# Substitutions in a minibinder against 5-hydroxyisourate hydrolase

The starting design is a 93-residue minibinder that rests its third and fourth helices against bacterial 5-hydroxyisourate hydrolase. All structures and outcomes described here are computed predictions, not laboratory measurements.

Target sequence: MTGLSTHVLDAVTGRPARGVRVTLLDATGSELASGTTDSDGRIAELAGSVLAAGRYQLVFDTGTWFSDNAIEGFYPEVIISFVADGTAGRLHIPLLLSPYAYSTYRGS

Starting design: GAFNFRKDAEEIFKQLEKLEKIVEKLEKELPEELLESDRFLVLYMGVDMVENFRRNAESVEKSPDAKKAVKSVQKFLKTMNKFAEELQEILAQ

The predicted pose of the binder on its target:
């Protein structure tokens, strides 16, 4: 059982973005967890339990990923601020990444 | 030829309108396994990303990165069109 997961897709190729470092921060900016997207572009369990109610940030190291893939991209990082309500529900925050745009939503 | 932001953006908007209709139909008709596929996720999230480009087109046009931003969206639209065709073909079977 996981409280938080993510999925990174490369918009230009439509393929999973493997090797993206993702860090979870609490409201004070302290690191709670980190991981790297797998061959399916996923981190299935970035947090080992349901997040307590509060504000958090997901930080995607997109700059390193662009560089590692020889892509000229605008985003040295992407930061998604979100709120957890402390319920037992699964929280999924994906990222569709392109060199000069990105999209996210609260997944179901 | 010379870069023409307005012309390229108008073509992007036409493609977005078509894709929005296709994605709406696919969302209603595809089986759950395909709705969870990377191809559909790219289409679903991609419509939102291109729509954000449309909403912010005036600001993008003024950016020093305008040409790169347009080219990036154009490449992405080629991928979206490919995936839309593939999923429509599967649905027609």
């Amino acid at each position: 059982m996981t409280g938080l997961s993510t999925h990174v897709l490369d918009a230009v190729t439509g393929r999973p973005a493997r090797g993206v470092r993702v860090t979870l921060l609490d409201a004070t900016g302290s690191e709670l967890a980190s991981g790297t997207t797998d061959s399916d572009g996923r981190i299935a369990e970035l947090a080992g339990s349901v997040l307590a109610a509060g504000r958090y940030q997901l930080v995607f190291d997109t700059g390193t990923w662009f560089s590692d893939n020889a892509i000229e991209g605008f985003y040295p990082e992407v930061i998604i601020s979100f709120v957890a309500d402390g319920t037992a529900g699964r929280l999924h925050i994906p990222l569709l990444l392109s060199p000069y745009a990105y999209s996210t939503y609260r997944g179901s | 030829g010379a870069f023409n932001f307005r012309k390229d953006a108008e073509e992007i908007f036409k493609q977005l309108e078509k894709l929005e209709k296709i994605v709406e139909k696919l969302e209603k008709e595809l089986p759950e396994e395909l709705l969870e596929s990377d191809r559909f996720l790219v289409l679903y999230m991609g419509v939102d990303m291109v729509e954000n480009f449309r909403r912010n087109a005036e600001s993008v046009e003024k950016s020093p990165d305008a040409k790169k931003a347009v080219k990036s969206v154009q490449k992405f639209l080629k991928t979206m069109n490919k995936f839309a065709e593939e999923l429509q073909e599967i649905l027609a079977q």

Helix 3 lies across the target's strands: binder Asp38 and Val42 touch target Leu9, Met45 and Met49 meet target Leu96, and Asp48 hydrogen-bonds to target Ser103. Helix 4 mainly follows the loops, with Lys75, Phe76, Thr79 and Phe83 along target Ala11 to Gly14, and Lys68 beside target Glu72 and Tyr100.

Each design is compared with its parent sequence, the best one so far.

## Design 1

Problem: What does F83D, in helix 4, do to predicted affinity?

Solution: Predicted affinity decreases. Binder Phe83 rests on target Gly14, whereas the aspartate cannot be placed with confidence. Glycine leaves backbone exposed, which probably suits a flat ring better than a small charged group. Phe83 stays.

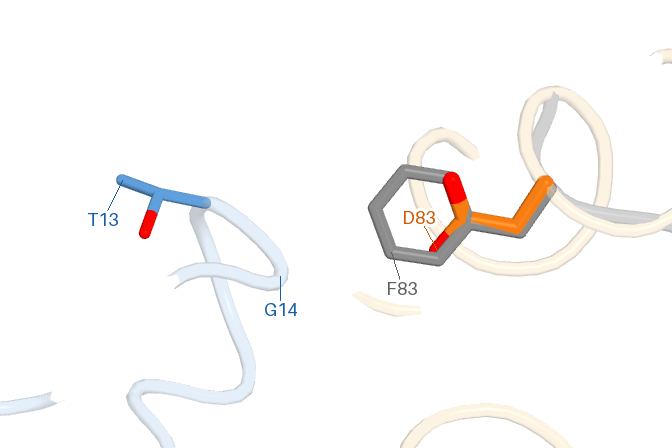
F83D near target Thr13 and Gly14, with the old side chain gray, the new one orange and target residues blue. The close-ups each come from a single predicted structure, whose polar contacts are dashed; the text counts only contacts that most of the models share.

## Design 2

Problem: How does A69F, which enlarges a helix 4 side chain, rank?

Solution: It ranks about level with the parent sequence and is not kept. Binder Ala69 only grazes target Tyr100, while phenylalanine lies against it. Elsewhere, binder Asp38 and the Met45 backbone gain hydrogen bonds to target His7 and Ser103, respectively. The contacts do not explain why these additions bring no benefit.

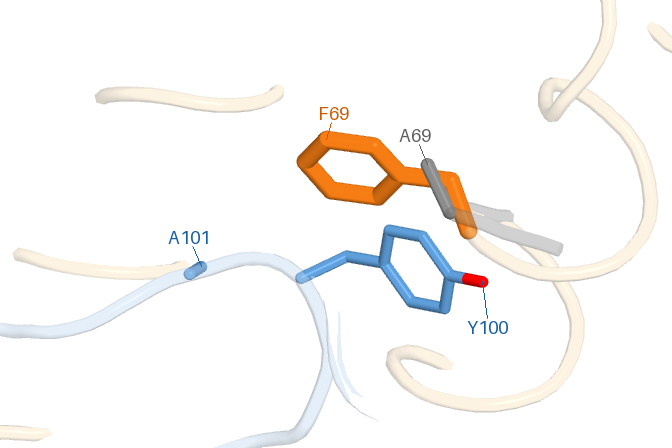
A69F beside target Tyr100 and Ala101.

## Design 3

Problem: F76I exchanges a ring for a branched side chain in helix 4. What follows?

Solution: Predicted affinity increases, and F76I is carried forward. Binder Phe76 touches target Ala11 and Leu96; isoleucine keeps Ala11 and trades Leu96 for Val12 and Ser98. Binder Met49 also reaches target Ala11. The smaller hydrophobic group may fit this loop more closely and leave room for the methionine.

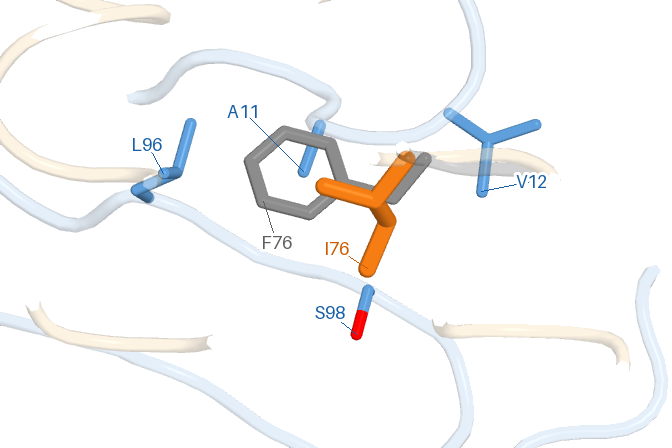
F76I among target Ala11, Val12, Leu96 and Ser98.

## Design 4

Problem: Where does M49N, in helix 3, place the design?

Solution: It ranks lower. Binder Met49 spans target Ala11, Leu96, Ser98, Ala101 and Tyr102. Asparagine keeps Ala101 and makes a hydrogen bond to Ser98 and a backbone one to Ser103, but loses the rest. Those bonds apparently cannot replace broad nonpolar contact.

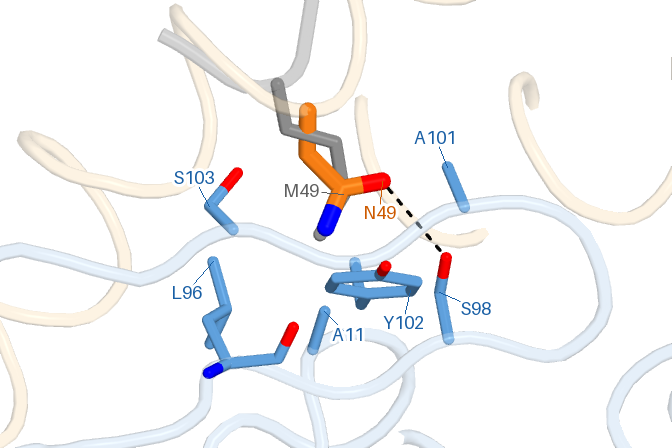
M49N with target Ala11, Leu96, Ser98 and Ala101 to Ser103.

## Design 5

Problem: L41H puts a polar ring on helix 3. How does predicted affinity respond?

Solution: It decreases. Binder Leu41 sits against target Leu9, while histidine only brushes Leu9 and Tyr105. Losing the hydrophobic pairing of two leucines is the likely cost.

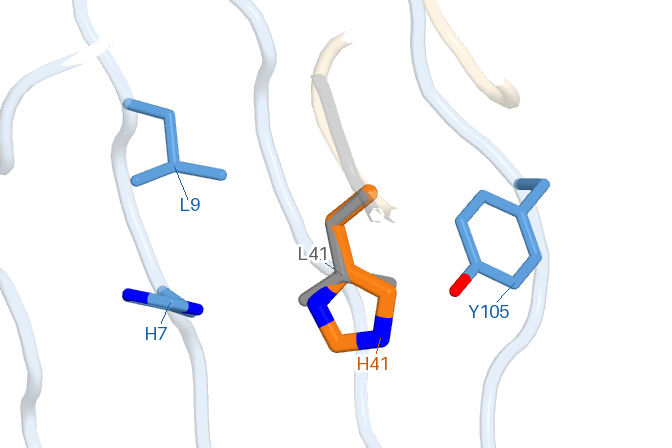
L41H near target His7, Leu9 and Tyr105.

## Design 6

Problem: What happens when D38A removes a charge from helix 3?

Solution: The design ranks far lower. Binder Asp38 leans on target Leu9, which alanine hardly reaches, and binder Asp65 loses target Tyr100. With target His7 and Arg42 nearby, the missing carboxylate may matter more than the lost packing suggests.

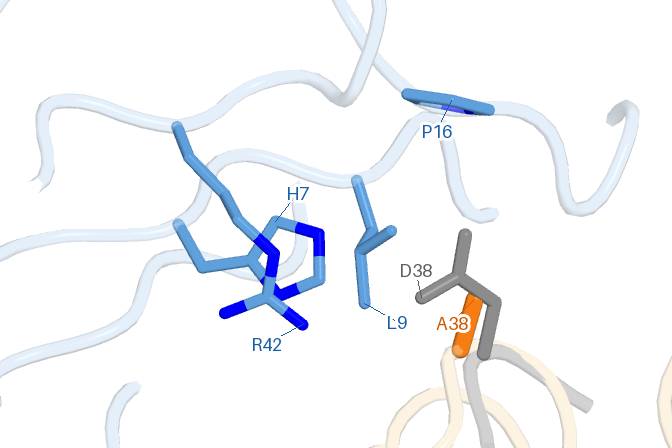
D38A with target His7, Leu9, Pro16 and Arg42.

## Design 7

Problem: How does A69I, in helix 4, compare with the parent sequence?

Solution: It ranks higher and becomes the parent sequence. Binder Ala69 has no consistent target contact here; isoleucine settles against target Tyr100, while binder Asp65 loses that contact. A branched hydrophobic group may suit the ring, but phenylalanine also reaches it without benefit, so contact alone is not the explanation.

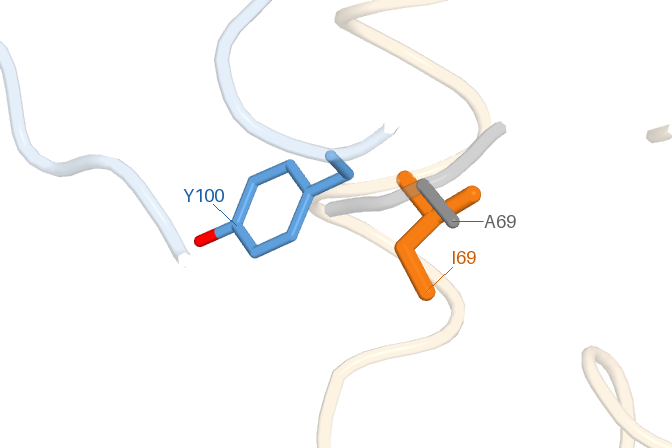
A69I beside target Tyr100.

## Design 8

Problem: G46W replaces a helix 3 glycine with tryptophan. What is the effect?

Solution: Predicted affinity decreases sharply. Binder Gly46 scarcely meets target Leu96. Tryptophan contacts target Ala11, Gly14 and Leu96 and hydrogen-bonds to the Ala11 backbone, but binder Asp38 loses target Leu9 and binder Val42 loses target Gly14. The bulky ring probably pries this part of the helix away.

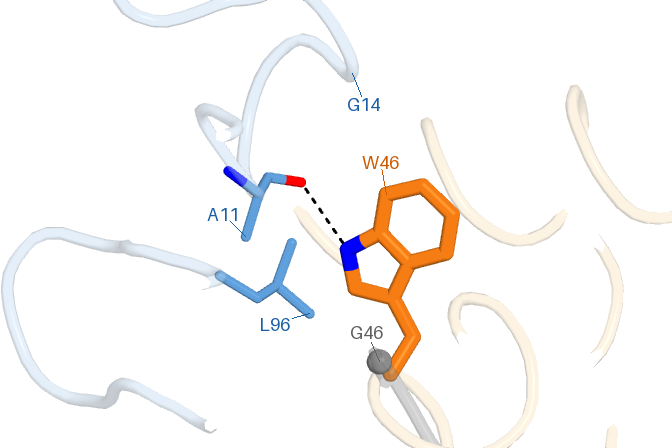
G46W among target Ala11, Gly14 and Leu96.

## Design 9

Problem: How does D38G, in helix 3, fare?

Solution: It ranks far lower. In this parent sequence's model, binder Asp38 touches target Leu9, hydrogen-bonds to His7 and forms a salt bridge with Arg42. Glycine retains only a glancing contact with Leu9. Since helix-friendly alanine also does badly, the lost carboxylate is a likelier cause than flexibility alone.

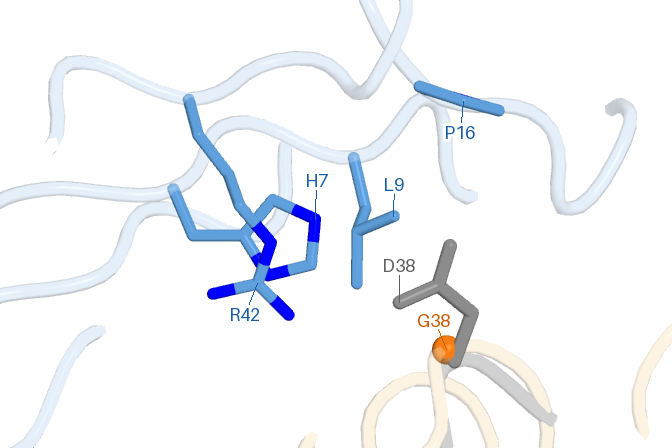
D38G with target His7, Leu9, Pro16 and Arg42.

## Design 10

Problem: S72F adds a ring to helix 4. Does predicted affinity change?

Solution: Yes, it decreases. Binder Ser72 lightly touches target Val12, Ser98, Pro99 and Tyr100. Phenylalanine presses on Pro99 and Tyr100, and binder Asp65 regains Tyr100. These contacts do not account for the decrease, though crowding is possible.

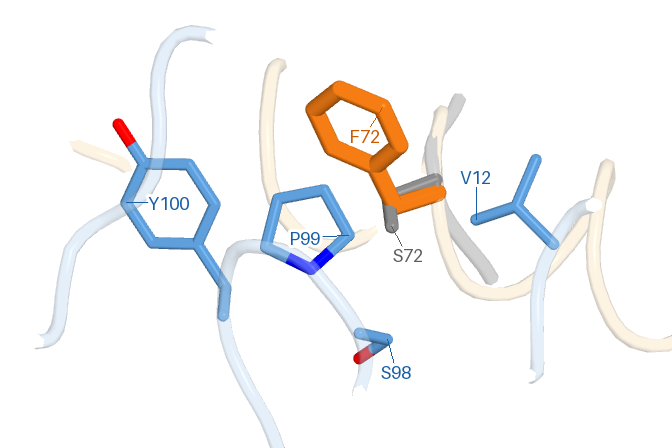
S72F near target Val12, Ser98, Pro99 and Tyr100.

## Design 11

Problem: What comes of the helix 4 substitution T79L?

Solution: A large decrease in predicted affinity. Binder Thr79 hydrogen-bonds to the backbone of target Val12; leucine, lacking a hydroxyl, lies on Thr13 and Gly14 instead. Binder Val42, Met49 and Ile76 lose target Leu9, Ala11 and Val12, respectively, although both methionines gain contacts around target Ser103. The threonine's bond plausibly holds the binder in register with the loop.

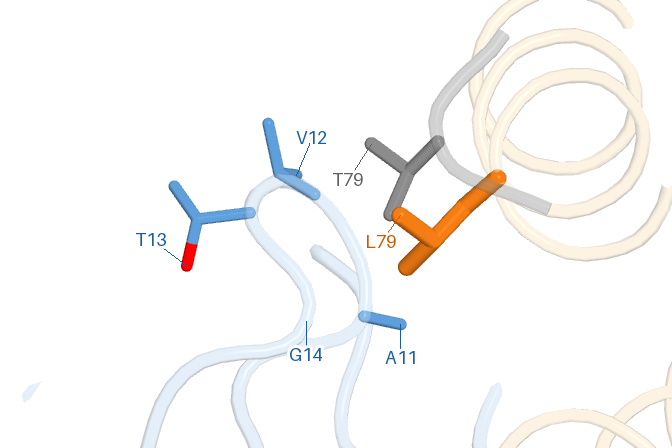
T79L along target Ala11 to Gly14.

## Design 12

Problem: Where does K68Y, in helix 4, rank?

Solution: Lower than the parent sequence. Binder Lys68 forms a salt bridge with target Glu72 and touches Tyr100. Tyrosine contacts both, adds Pro99 and hydrogen-bonds to the Glu72 backbone. The charge pair seems worth more than these replacements.

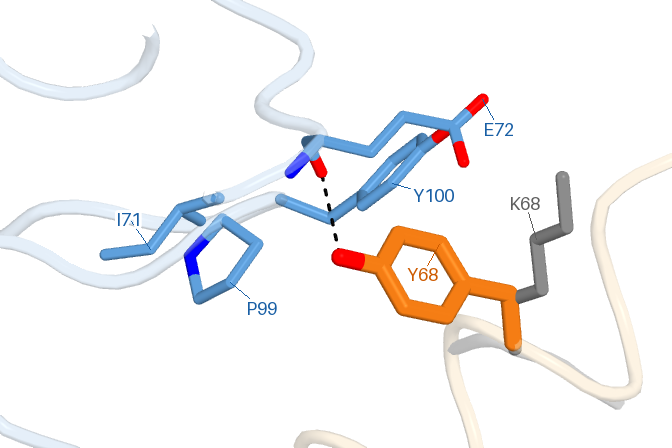
K68Y with target Ile71, Glu72, Pro99 and Tyr100.

## Design 13

Problem: M45E brings an acidic side chain to helix 3. What results?

Solution: Predicted affinity decreases. Binder Met45 covers target Leu96, Ser103, Thr104 and Tyr105. Glutamate hydrogen-bonds to Ser103 and keeps Tyr105 but gives up the others. Reduced packing and a partly buried charge could both contribute.

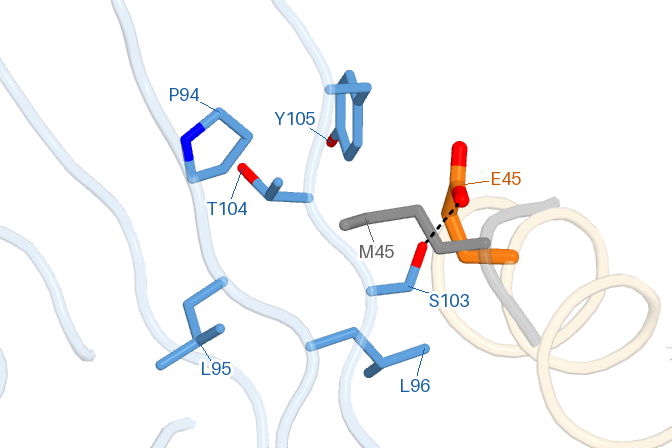
M45E between target Pro94 to Leu96 and Ser103 to Tyr105.

## Design 14

Problem: How does I69N, a polar substitution in helix 4, compare?

Solution: The ranking is essentially unchanged, and Ile69 stays. Both side chains contact target Tyr100. With asparagine, binder Asp65 also meets Tyr100 and binder Ser72 meets target Pro99, which may compensate. Position 69 evidently need not be hydrophobic.

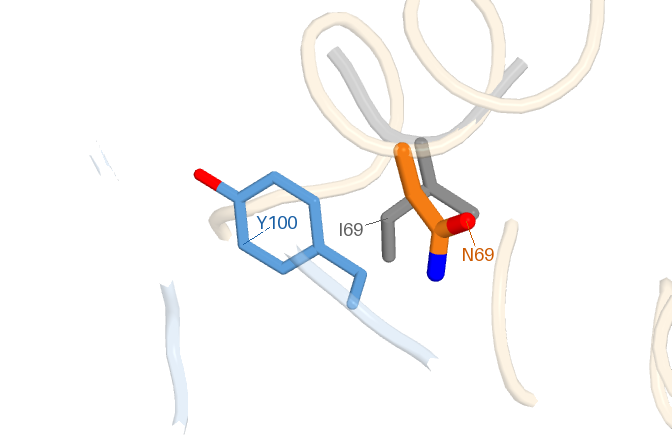
I69N beside target Tyr100.

## Design 15

Problem: What does D48P, placing proline in helix 3, do?

Solution: Predicted affinity increases, and D48P joins the parent sequence. Binder Asp48 hydrogen-bonds to target Ser103, which proline only skims. However, binder Tyr44 now meets target Tyr105, and binder Met45 gains target Leu95 and a backbone hydrogen bond to Ser103. Proline often disrupts helices, but here it may adjust the backbone so that its neighbours fit better.

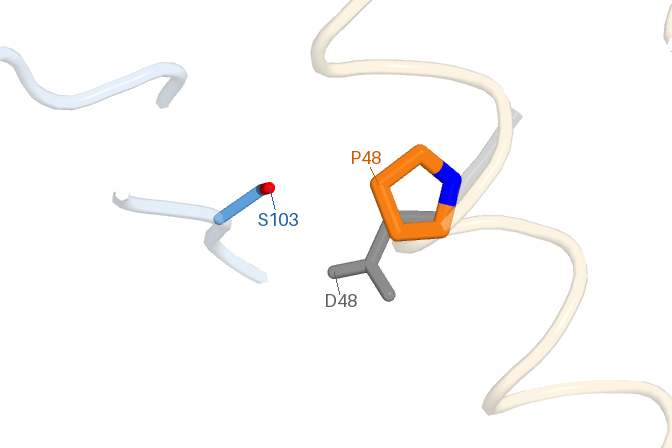
D48P beside target Ser103.

## Design 16

Problem: How does P48Y, at the same position, rank?

Solution: Far lower. Binder Pro48 grazes target Ser103, while tyrosine finds no lasting contact. The Tyr44 and Met45 contacts that arrive with proline disappear, supporting the inference that proline acts through helix shape.

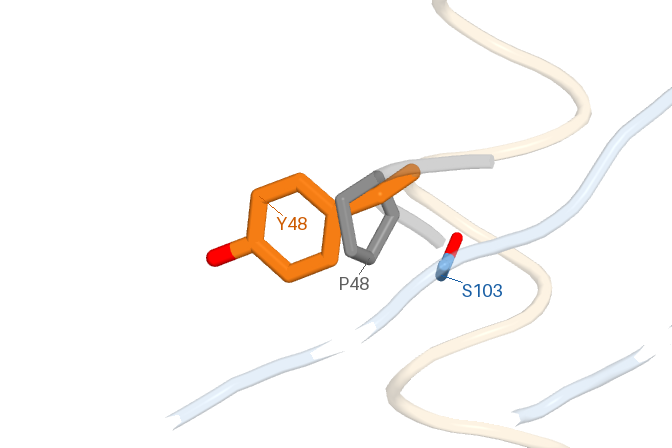
P48Y beside target Ser103.

## What the target wants

The best design carries F76I, A69I and D48P. It ranks far higher than the start, and its interface is predicted with confidence.

Final design: GAFNFRKDAEEIFKQLEKLEKIVEKLEKELPEELLESDRFLVLYMGVPMVENFRRNAESVEKSPDAKKIVKSVQKILKTMNKFAEELQEILAQ

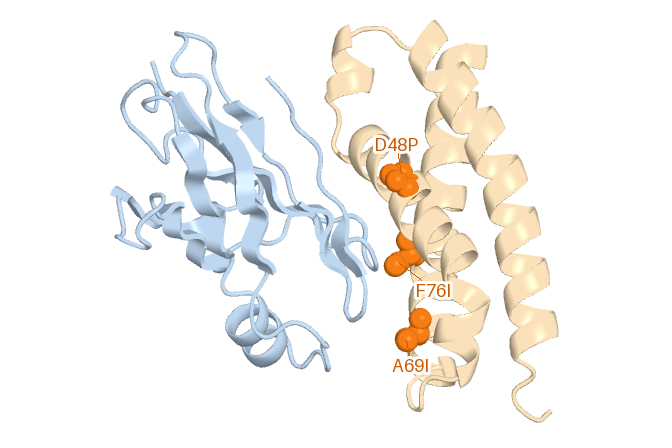
The final complex, with the target pale blue, the binder pale orange and side chains that differ from the start as orange spheres.

On helix 3, the predictions favor aspartate at 38, facing target His7 and Arg42, leucine at 41 against target Leu9, and methionines at 45 and 49 over the strands around target Leu96. They prefer glycine to tryptophan at 46, and proline to aspartate or tyrosine at 48.

On helix 4, they favor lysine at 68 for target Glu72, isoleucine or asparagine at 69 beside target Tyr100, and Ile76, Thr79 and Phe83 along the target's Ala11 to Gly14 loop.

They disfavor bulky rings at 46 and 72, polar replacements at 41, 45, 49 and 83, and giving up the charges at 38 and 68 or the hydroxyl at 79, even when new contacts appear in exchange.